The target is a DUF4365 domain-containing protein.

Target sequence: MVTKEKEAWYIGQRSESLALMYLTRRDDLIISRQQQNASLDFLVTLLKDGNYTGRIFGVQVKATVSTPKLIEHKDIVEIEMDLGLSQFMIEFPFPVCLFFFTLANGQGYYKWILEPVMVEGNYSKLTLNNSNDFYRINNEGISNLVSTANGWYDSRI

Starting minibinder sequence: MSKRELKITKKIIPIIVNLFLELIKRDPQKKEQIKQAFKNPVYYLYKDPKVRQIAFKKFEEKLSQ

Predicted starting complex, target first:
């Protein structure tokens, strides 16, 4: 029999495994799991032509076994559910994204939490993203996520 | 640097340093490339020379262990 505490543990492991599976489909990402004293589940290192660039972004993973209401707008999925992101602390100097999995249907969604924004003239800022708008996790979505992160770093040179 | 900025820096720099130490352990054939690449997050993420110095010092301390 699976207790309530054990079920929560499995949900966490399952969702982190799903995130890792999507991120490792690319050969230009090195994924580092964060264990102790970190508020992130992963740090992702961006490679360029197999070489280390020193560019990174963070990933927080959340999941639900419930079936939240989803409102689809072409590329964007609005998810009406309180994910507790208001308690996320802005402590990182690099971009941070959220991976959110609805385990009942096996779907994954992402959004930036600390969103990389390019500001004219003097570069990039990280802005707390409070919207309920998500993108689907698929190969194109991960490519867009990587392209956005690299664009942010390019603007800092 | 404000007290808040220094407190945050003291929490985050070890995370970045430990990441790059892990990268070296996982890919030792590229150790020198990874050491050189560590300069990039220091310059990308921090503008204050004192913060940069803290980051470099911490990294060198850990490498010598």

Every structure here is a computed model of target and binder together, and every binding outcome is a prediction drawn from those models, not a measurement.

## Variant 1: positions 20 and 22

What do p.Phe20Leu and p.Glu22Asp do in the binder's first helix? In the starting design, our initial template, Phe20 rests against target Gly54 and Glu22 only grazes target Ser32.

Result: Predicted affinity is lower. Asp22 gains a hydrogen bond to Ser32, but Leu20 has no lasting contact with the target, and contacts along the binder's second helix shift. Leucine may be a poor substitute for a flat ring lying over glycine.

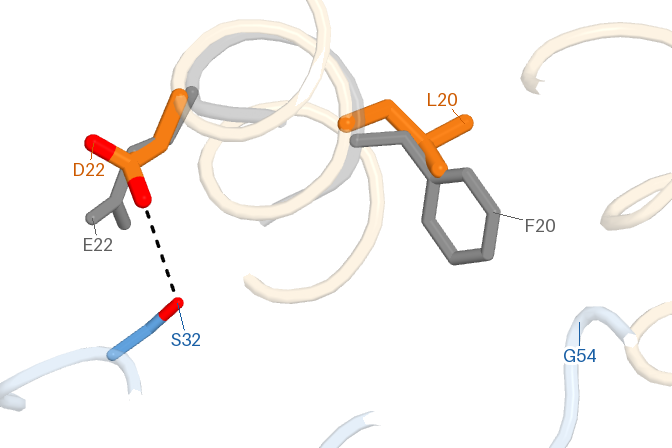
The replacements p.Phe20Leu and p.Glu22Asp, old side chains in gray and new in orange, with target Ser32 and Gly54 in blue. Dashes in these pictures mark polar contacts in a single prediction; only those that persist from model to model count as bonds in the text.

## Variant 2: positions 12 and 34

How does the template respond to p.Ile12Arg with p.Ile34Leu? Ile12, in the first helix, lies against target Phe92 and Pro93; Ile34, in the second, meets target Tyr52.

Result: The pair is predicted to be neutral and is not kept. Arg12 retains the old contacts, reaches target Glu91 and hydrogen-bonds to the target backbone at Met89 and Ile90, while Leu34 stays on Tyr52. The new bonds may merely repay the cost of drawing arginine out of water.

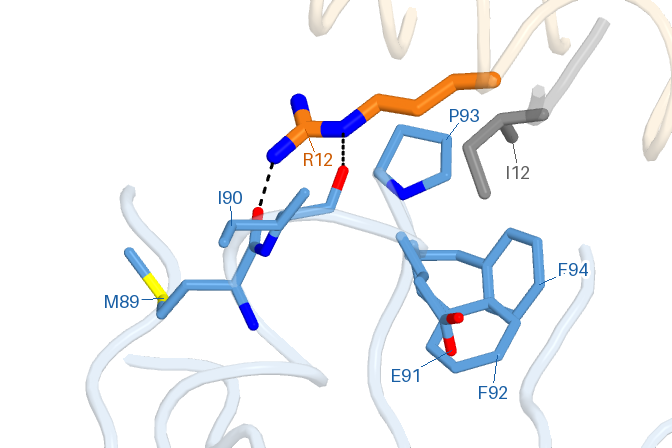
The p.Ile12Arg site with target residues Met89 through Phe94.

## Variant 3: positions 8 and 34

What if p.Ile34Leu comes with p.Ile8Tyr instead? Ile8 touches target Glu91 from the first helix, and Ile34 touches target Tyr52.

Result: Predicted affinity is about the same, so the template stands. Both contacts persist, and Tyr8 adds a hydrogen bond to the Glu91 backbone, perhaps one that water would supply equally well.

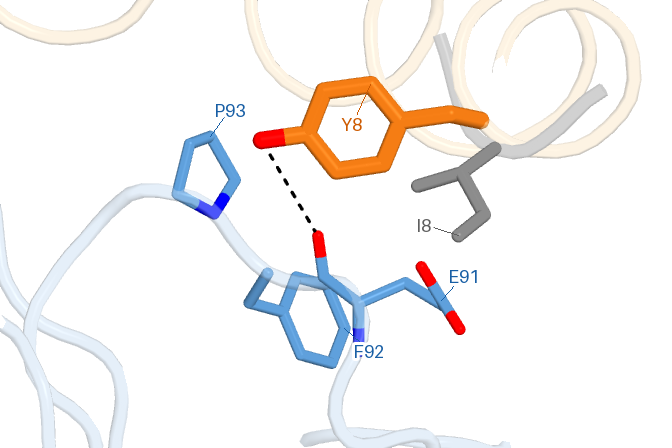
A view of p.Ile8Tyr beside target Glu91, Phe92 and Pro93.

## Variant 4: positions 20 and 45

What follows from p.Phe20Met and p.Leu45Ser? Phe20 covers target Gly54, while Leu45, in the second helix, nestles against target Pro93, Phe94 and Trp152.

Result: This combination is computed to be unfavorable. Met20 makes no consistent contact. Ser45 touches Pro93 and hydrogen-bonds to its backbone but leaves both aromatic rings. Lost nonpolar packing at either position could be responsible.

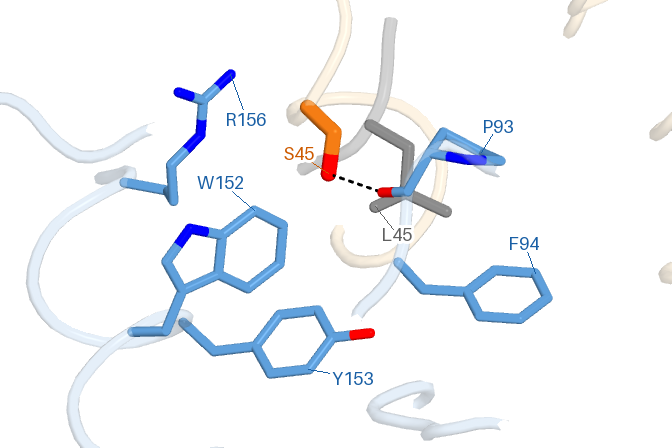
The p.Leu45Ser site amid target Pro93, Phe94, Trp152, Tyr153 and Arg156.

## Variant 5: positions 12 and 27

How do p.Ile12Lys and p.Asp27Val fare? Ile12 contacts target Phe92 and Pro93. Asp27, in the loop after the first helix, leans on target Tyr52 and hydrogen-bonds to it.

Result: Together they are predicted to be deleterious. Lys12 preserves the old packing and adds target Glu91, but Val27 hardly reaches Tyr52. Valine's side chain cannot hydrogen-bond, a plausible cause, though the lysine may contribute.

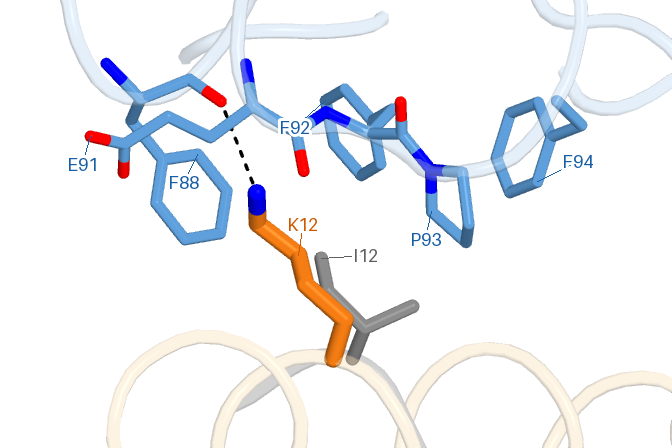
Target Phe88 and Glu91 through Phe94 around p.Ile12Lys.

## Variant 6: positions 22 and 45

Does pairing p.Glu22Gln with p.Leu45Val matter? Glu22 brushes target Ser32, and Leu45 sits against target Pro93, Phe94 and Trp152.

Result: There is little change in predicted affinity, and neither replacement is adopted. Gln22 has no stable partner, and Val45 keeps only Pro93. Reaching the aromatic rings from position 45 therefore seems dispensable here.

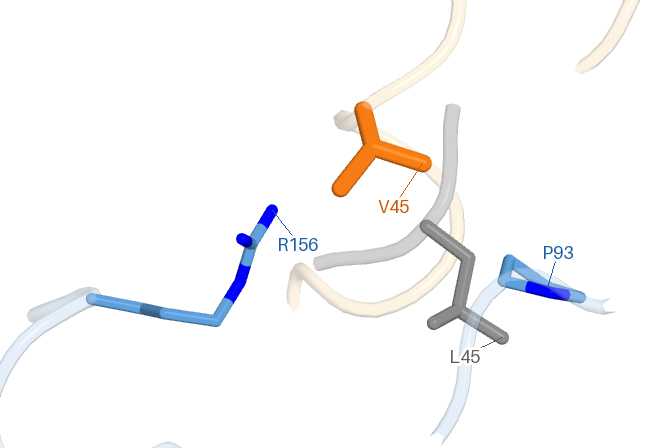
The p.Leu45Val site near target Pro93 and Arg156, with the old binder superimposed on the new pose.

## Variant 7: positions 30 and 33

What happens with p.Lys30Leu and p.Gln33Arg? The binder's loop residue Lys30 lies along target Tyr52 and hydrogen-bonds to the backbone of target Gly50. Gln33, in the second helix, touches target Asn51 and hydrogen-bonds to it and to the Tyr52 backbone.

Result: The variant is predicted to be neutral, leaving the template in place. Leu30 still meets Tyr52 and Arg33 still bonds to Asn51. The bonds to the target backbone disappear, suggesting that they are not essential.

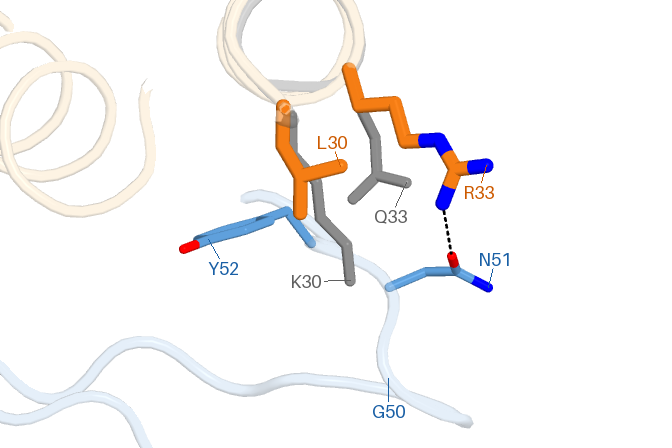
Both p.Lys30Leu and p.Gln33Arg beside target Gly50, Asn51 and Tyr52.

## Variant 8: positions 8 and 44

Where do p.Ile8Lys and p.Tyr44Trp lead? Ile8 contacts target Glu91. Tyr44, in the second helix, rests on target Tyr153, and its backbone hydrogen-bonds to target Arg156.

Result: Predicted affinity holds roughly level, and the pair is set aside. Lys8 skims Glu91, and Trp44 has no lasting contact. Binder Val42 now meets Tyr153 and binder Tyr43 meets target Ile56, so a rearranged interface may compensate.

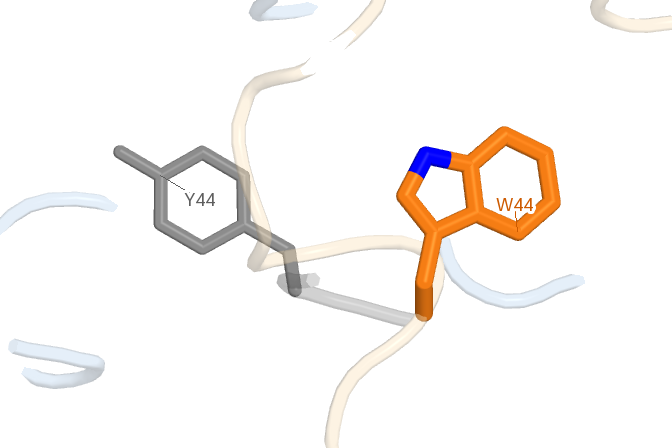
The p.Tyr44Trp site, with the old binder overlaid on the new pose and no target residue near enough to draw.

## Variant 9: positions 30 and 39

What comes of p.Lys30Arg and p.Lys39Arg? Lys30 contacts target Tyr52 and bonds to the backbone of target Gly50, whereas Lys39, in the second helix, has no regular target partner.

Result: Predicted affinity is higher, and this variant becomes the template. Arg30 repeats the lysine's contacts, and Arg39 remains unengaged, so local contacts do not explain the gain. New packing elsewhere may help: binder Ile12 and Ile15 reach target Phe88, and Ile15 also meets target Phe92.

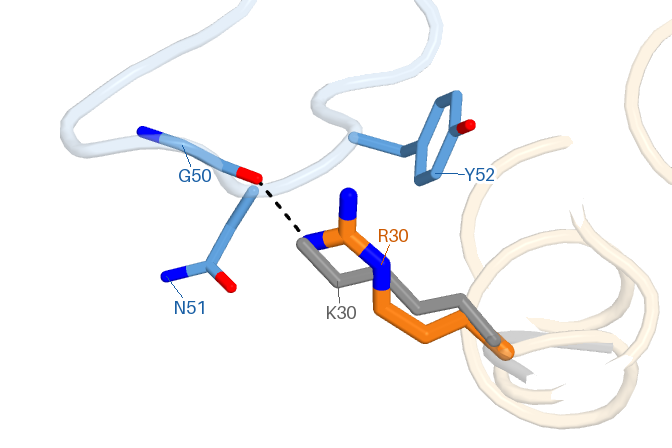
A view of p.Lys30Arg with target Gly50, Asn51 and Tyr52.

## Variant 10: positions 23 and 27

How does the new template take p.Leu23Lys and p.Asp27Glu? Leu23, in the first helix, sits against target Ile30 and Tyr52. Asp27 both touches that tyrosine and hydrogen-bonds to it.

Result: Predicted affinity is much lower. Lys23 keeps both neighbors, touches target Thr45 and bonds to target Ser32, while Glu27 retains only the hydrogen bond. Binder Arg26 loses its bond to the backbone of target Ile31. Placing a charge against nonpolar surface is a likely cost, although the lysine's effect is not isolated.

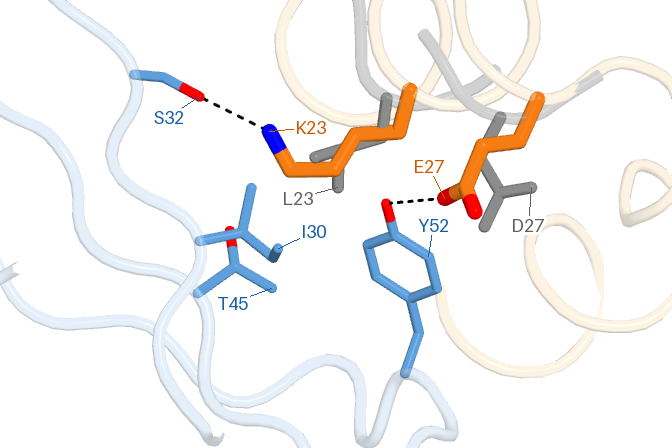
Target Ile30, Ser32, Thr45 and Tyr52 around p.Leu23Lys and p.Asp27Glu.

## Variant 11: positions 4 and 30

What is the effect of p.Arg4His with p.Arg30Ser? Arg4, early in the first helix, grazes target Gln87. Arg30 lies on target Tyr52 and bonds to the backbone of target Gly50.

Result: The effect is computed to be neutral, and the template is unchanged. His4 brushes target Glu91, and Ser30 touches Tyr52 without bonding to Gly50. Once again, that bond appears optional.

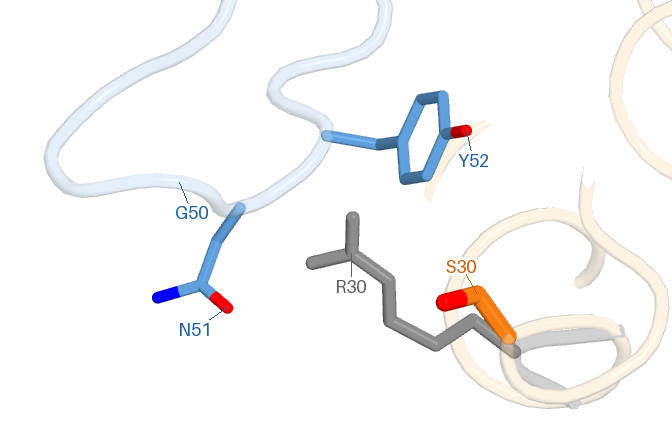
The p.Arg30Ser site next to target Gly50, Asn51 and Tyr52.

## Variant 12: positions 12 and 37

Do p.Ile12Val and p.Ala37Leu shift the prediction? In this template Ile12 spans target Phe88, Glu91, Phe92 and Pro93, while Ala37 meets target Tyr52 from the second helix.

Result: The pair is predicted to be deleterious. Leu37 stays on Tyr52, but Val12 keeps only Phe92 and Pro93, and binder Ile15 loses Phe88 and Phe92. The shorter valine may loosen the first helix's fit, though Leu37 could share the blame.

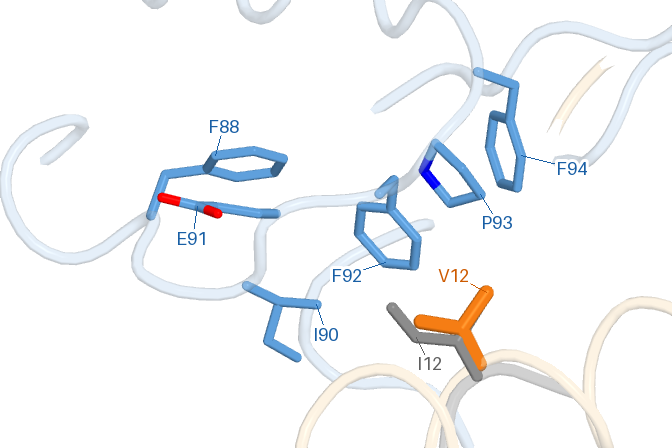
A view of p.Ile12Val with target Phe88 and Ile90 through Phe94.

## Variant 13: positions 37 and 45

What do the aromatic replacements p.Ala37Tyr and p.Leu45Phe bring? Ala37 touches target Tyr52, and Leu45 touches target Pro93, Phe94 and Trp152.

Result: Predicted affinity is essentially unchanged, so neither is carried forward. Tyr37 adds target Thr53, and Phe45 adds target Ile56 and Tyr153. Losses elsewhere, including binder Ile16's contact with Phe94, may cancel the broader packing.

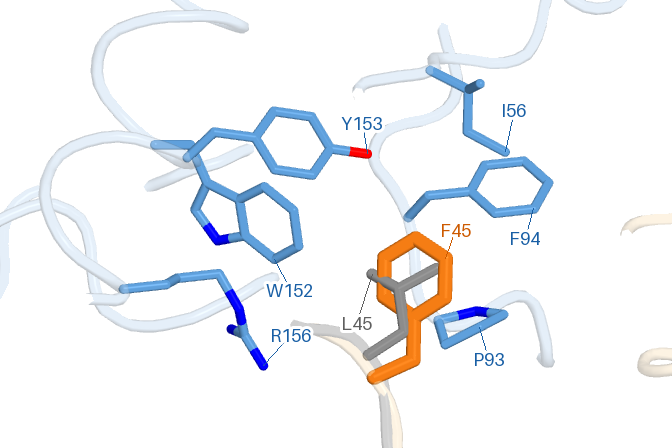
The p.Leu45Phe site among target Ile56, Pro93, Phe94, Trp152, Tyr153 and Arg156.

## Variant 14: positions 8 and 26

How does p.Ile8Tyr behave alongside p.Arg26His? Ile8 rests on target Glu91. Arg26, at the end of the first helix, hydrogen-bonds to target Ser32 and the backbone of target Ile31.

Result: This variant is predicted to be neutral and is passed over. Tyr8 spreads across target Gln87, Phe88 and Glu91, while His26 disengages. The gain and loss may balance, or both may be minor.

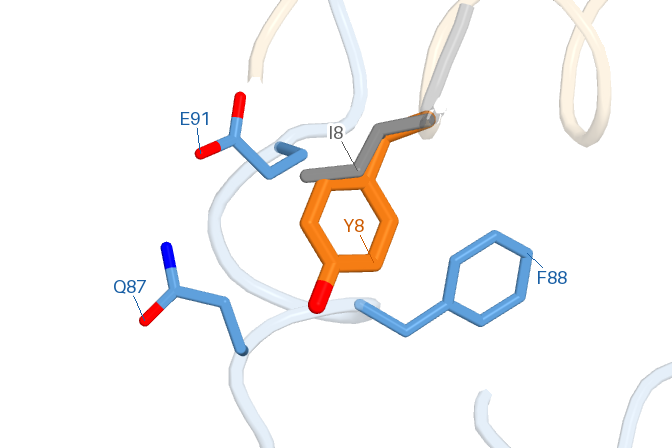
Target Gln87, Phe88 and Glu91 beside p.Ile8Tyr.

## Variant 15: positions 8 and 37

What about p.Ile8His with p.Ala37Met? Ile8 contacts target Glu91, and Ala37 contacts target Tyr52.

Result: With predicted affinity about level, the template stays. His8 bonds to the Glu91 backbone and touches target Pro93, while Met37 covers target Tyr52 and Thr53. Position 37 seems to have room for a larger side chain without clearly rewarding it.

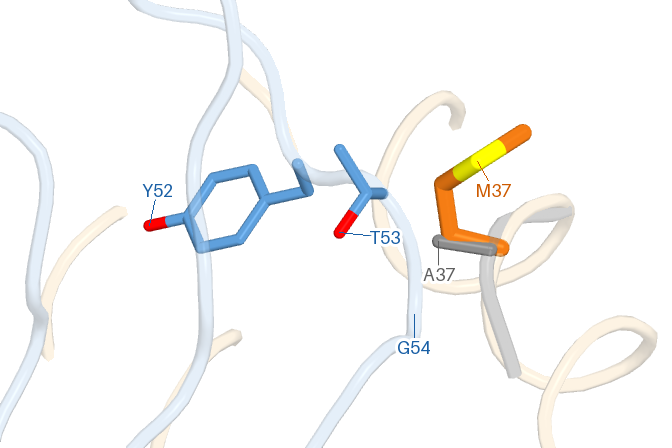
A view of p.Ala37Met with target Tyr52, Thr53 and Gly54.

## Variant 16: positions 8 and 34

What happens when p.Ile8Leu and p.Ile34Leu alter only side-chain branching? Ile8 lies against target Glu91, and Ile34 against target Tyr52.

Result: The change is computed to be unfavorable. Both leucines keep those partners, so their own contacts offer no explanation. The effect may be indirect, since binder Ile15 loses target Phe88 and Phe92, and binder Ile16 loses target Phe94.

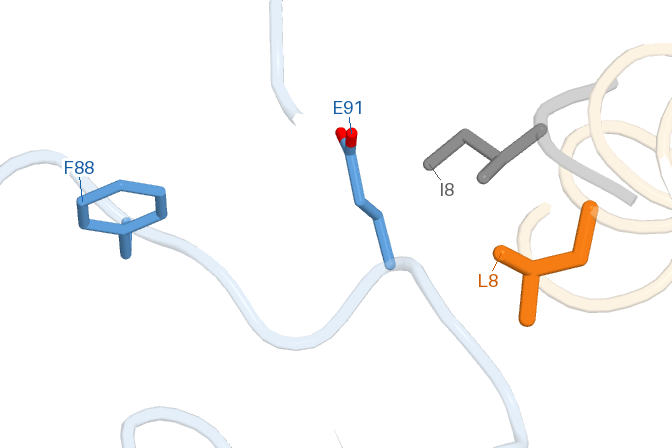
The p.Ile8Leu site near target Phe88 and Glu91.

## Variant 17: positions 26 and 33

How do p.Arg26Lys and p.Gln33Thr compare with the template? Arg26 hydrogen-bonds to target Ile31 and Ser32, and Gln33 to target Asn51 and Tyr52.

Result: They are predicted to be neutral and are not retained. Lys26 only skims Ile31, and Thr33 only skims Tyr52. A new bond from binder Glu22 to Ser32 may compensate, or the lost bonds may be worth little.

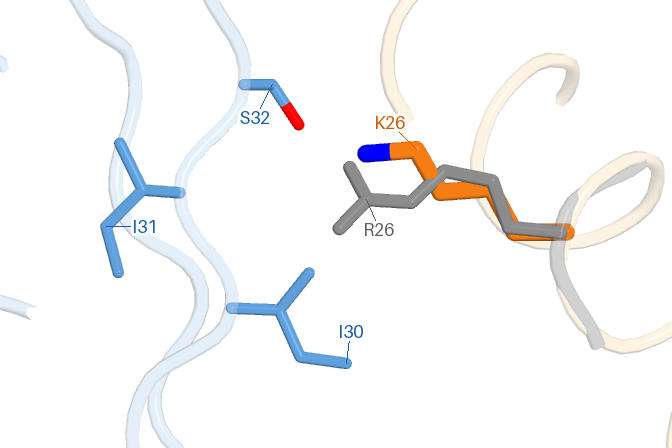
Target Ile30, Ile31 and Ser32 alongside p.Arg26Lys.

## Variant 18: positions 41 and 62

What do p.Pro41Asn and p.Lys62Arg change? Pro41, in the second helix, sits on target Gly54. Lys62, in the third, has no persistent target contact.

Result: The pair is predicted to be beneficial and joins the template. Asn41 stays against Gly54 and hydrogen-bonds to its backbone, while binder Tyr44 gains contact with Gly54 and a bond to target Arg55. Proline cannot donate a hydrogen bond, and Arg62 remains unengaged, so Asn41 is the likelier contributor, though it is not tested alone.

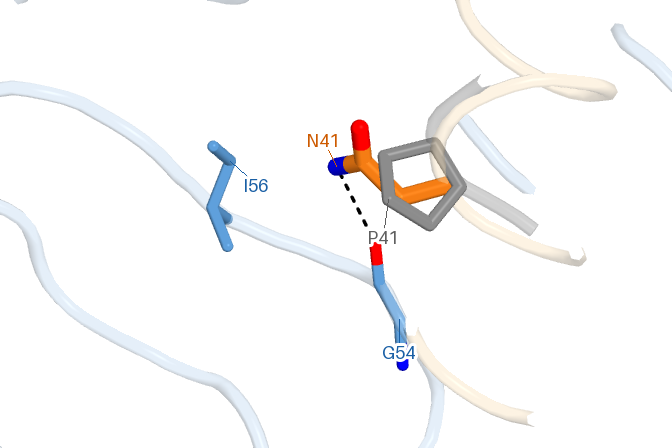
A view of p.Pro41Asn with target Gly54 and Ile56.

## Variant 19: positions 8 and 40

How does this template respond to p.Ile8Lys and p.Asn40Leu? Ile8 touches target Glu91, while Asn40, in the second helix, now just grazes target Thr53.

Result: Predicted affinity is about the same, and neither replacement is kept. Lys8 lies against Glu91 and forms a salt bridge with it, while Leu40 brushes target Thr53 and Gly54. Competition from water may leave the charge pair with little net value.

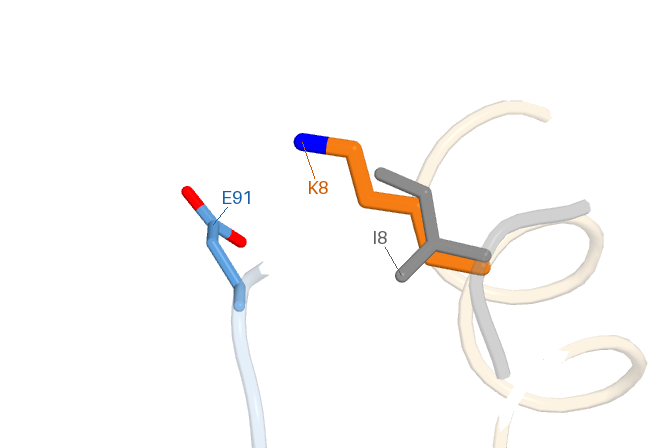
The p.Ile8Lys site beside target Glu91.

## What the predictions favor

The best design is variant 18, carrying p.Lys30Arg, p.Lys39Arg, p.Pro41Asn and p.Lys62Arg. Its predicted affinity is much higher than the starting design's, and its interface is modeled with confidence.

Final sequence: MSKRELKITKKIIPIIVNLFLELIKRDPQRKEQIKQAFRNNVYYLYKDPKVRQIAFKKFEERLSQ

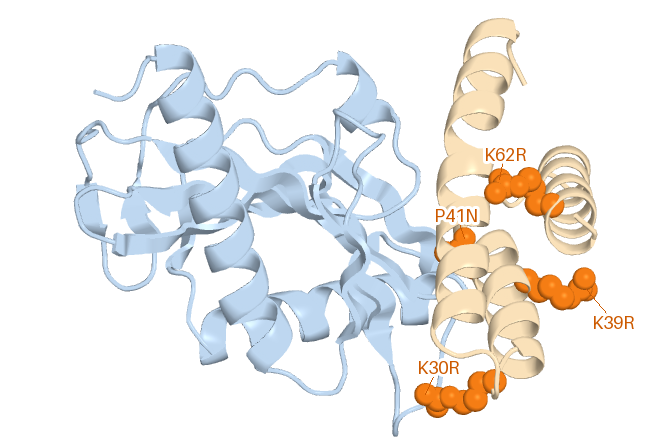
The whole final complex, with the target in pale blue, the binder in pale orange and side chains that differ from the start as orange spheres.

Against this target, the predictions favor a nonpolar face on the binder's first helix: Ile12 on target Phe92 and Pro93, Phe20 over target Gly54, and Leu23 against target Tyr52. Binder Ile16 and Leu19, never varied, complete that face against target Phe94, Leu43 and Ile56.

The binder's loop and second helix surround target Tyr52 with Asp27, Arg30, Gln33, Ile34 and Ala37, the short aspartate supplying both contact and a hydrogen bond. Farther along, the favored design has a hydrogen-bonding Asn41 at target Gly54, Tyr44 against target Arg55 and Tyr153, and a nonpolar residue at position 45 on target Pro93. Binder positions 8, 26, 30, 33 and 44 each tolerate replacement in at least one pairing, and extra hydrogen bonds or salt bridges often bring no predicted gain.

Because replacements come in pairs, the warnings are inferences. The predictions most strongly disfavor lysine at binder position 23 combined with glutamate at 27. They also argue against designs that give up the ring at 20, place valine at 12 or 27, or put leucine at both 8 and 34.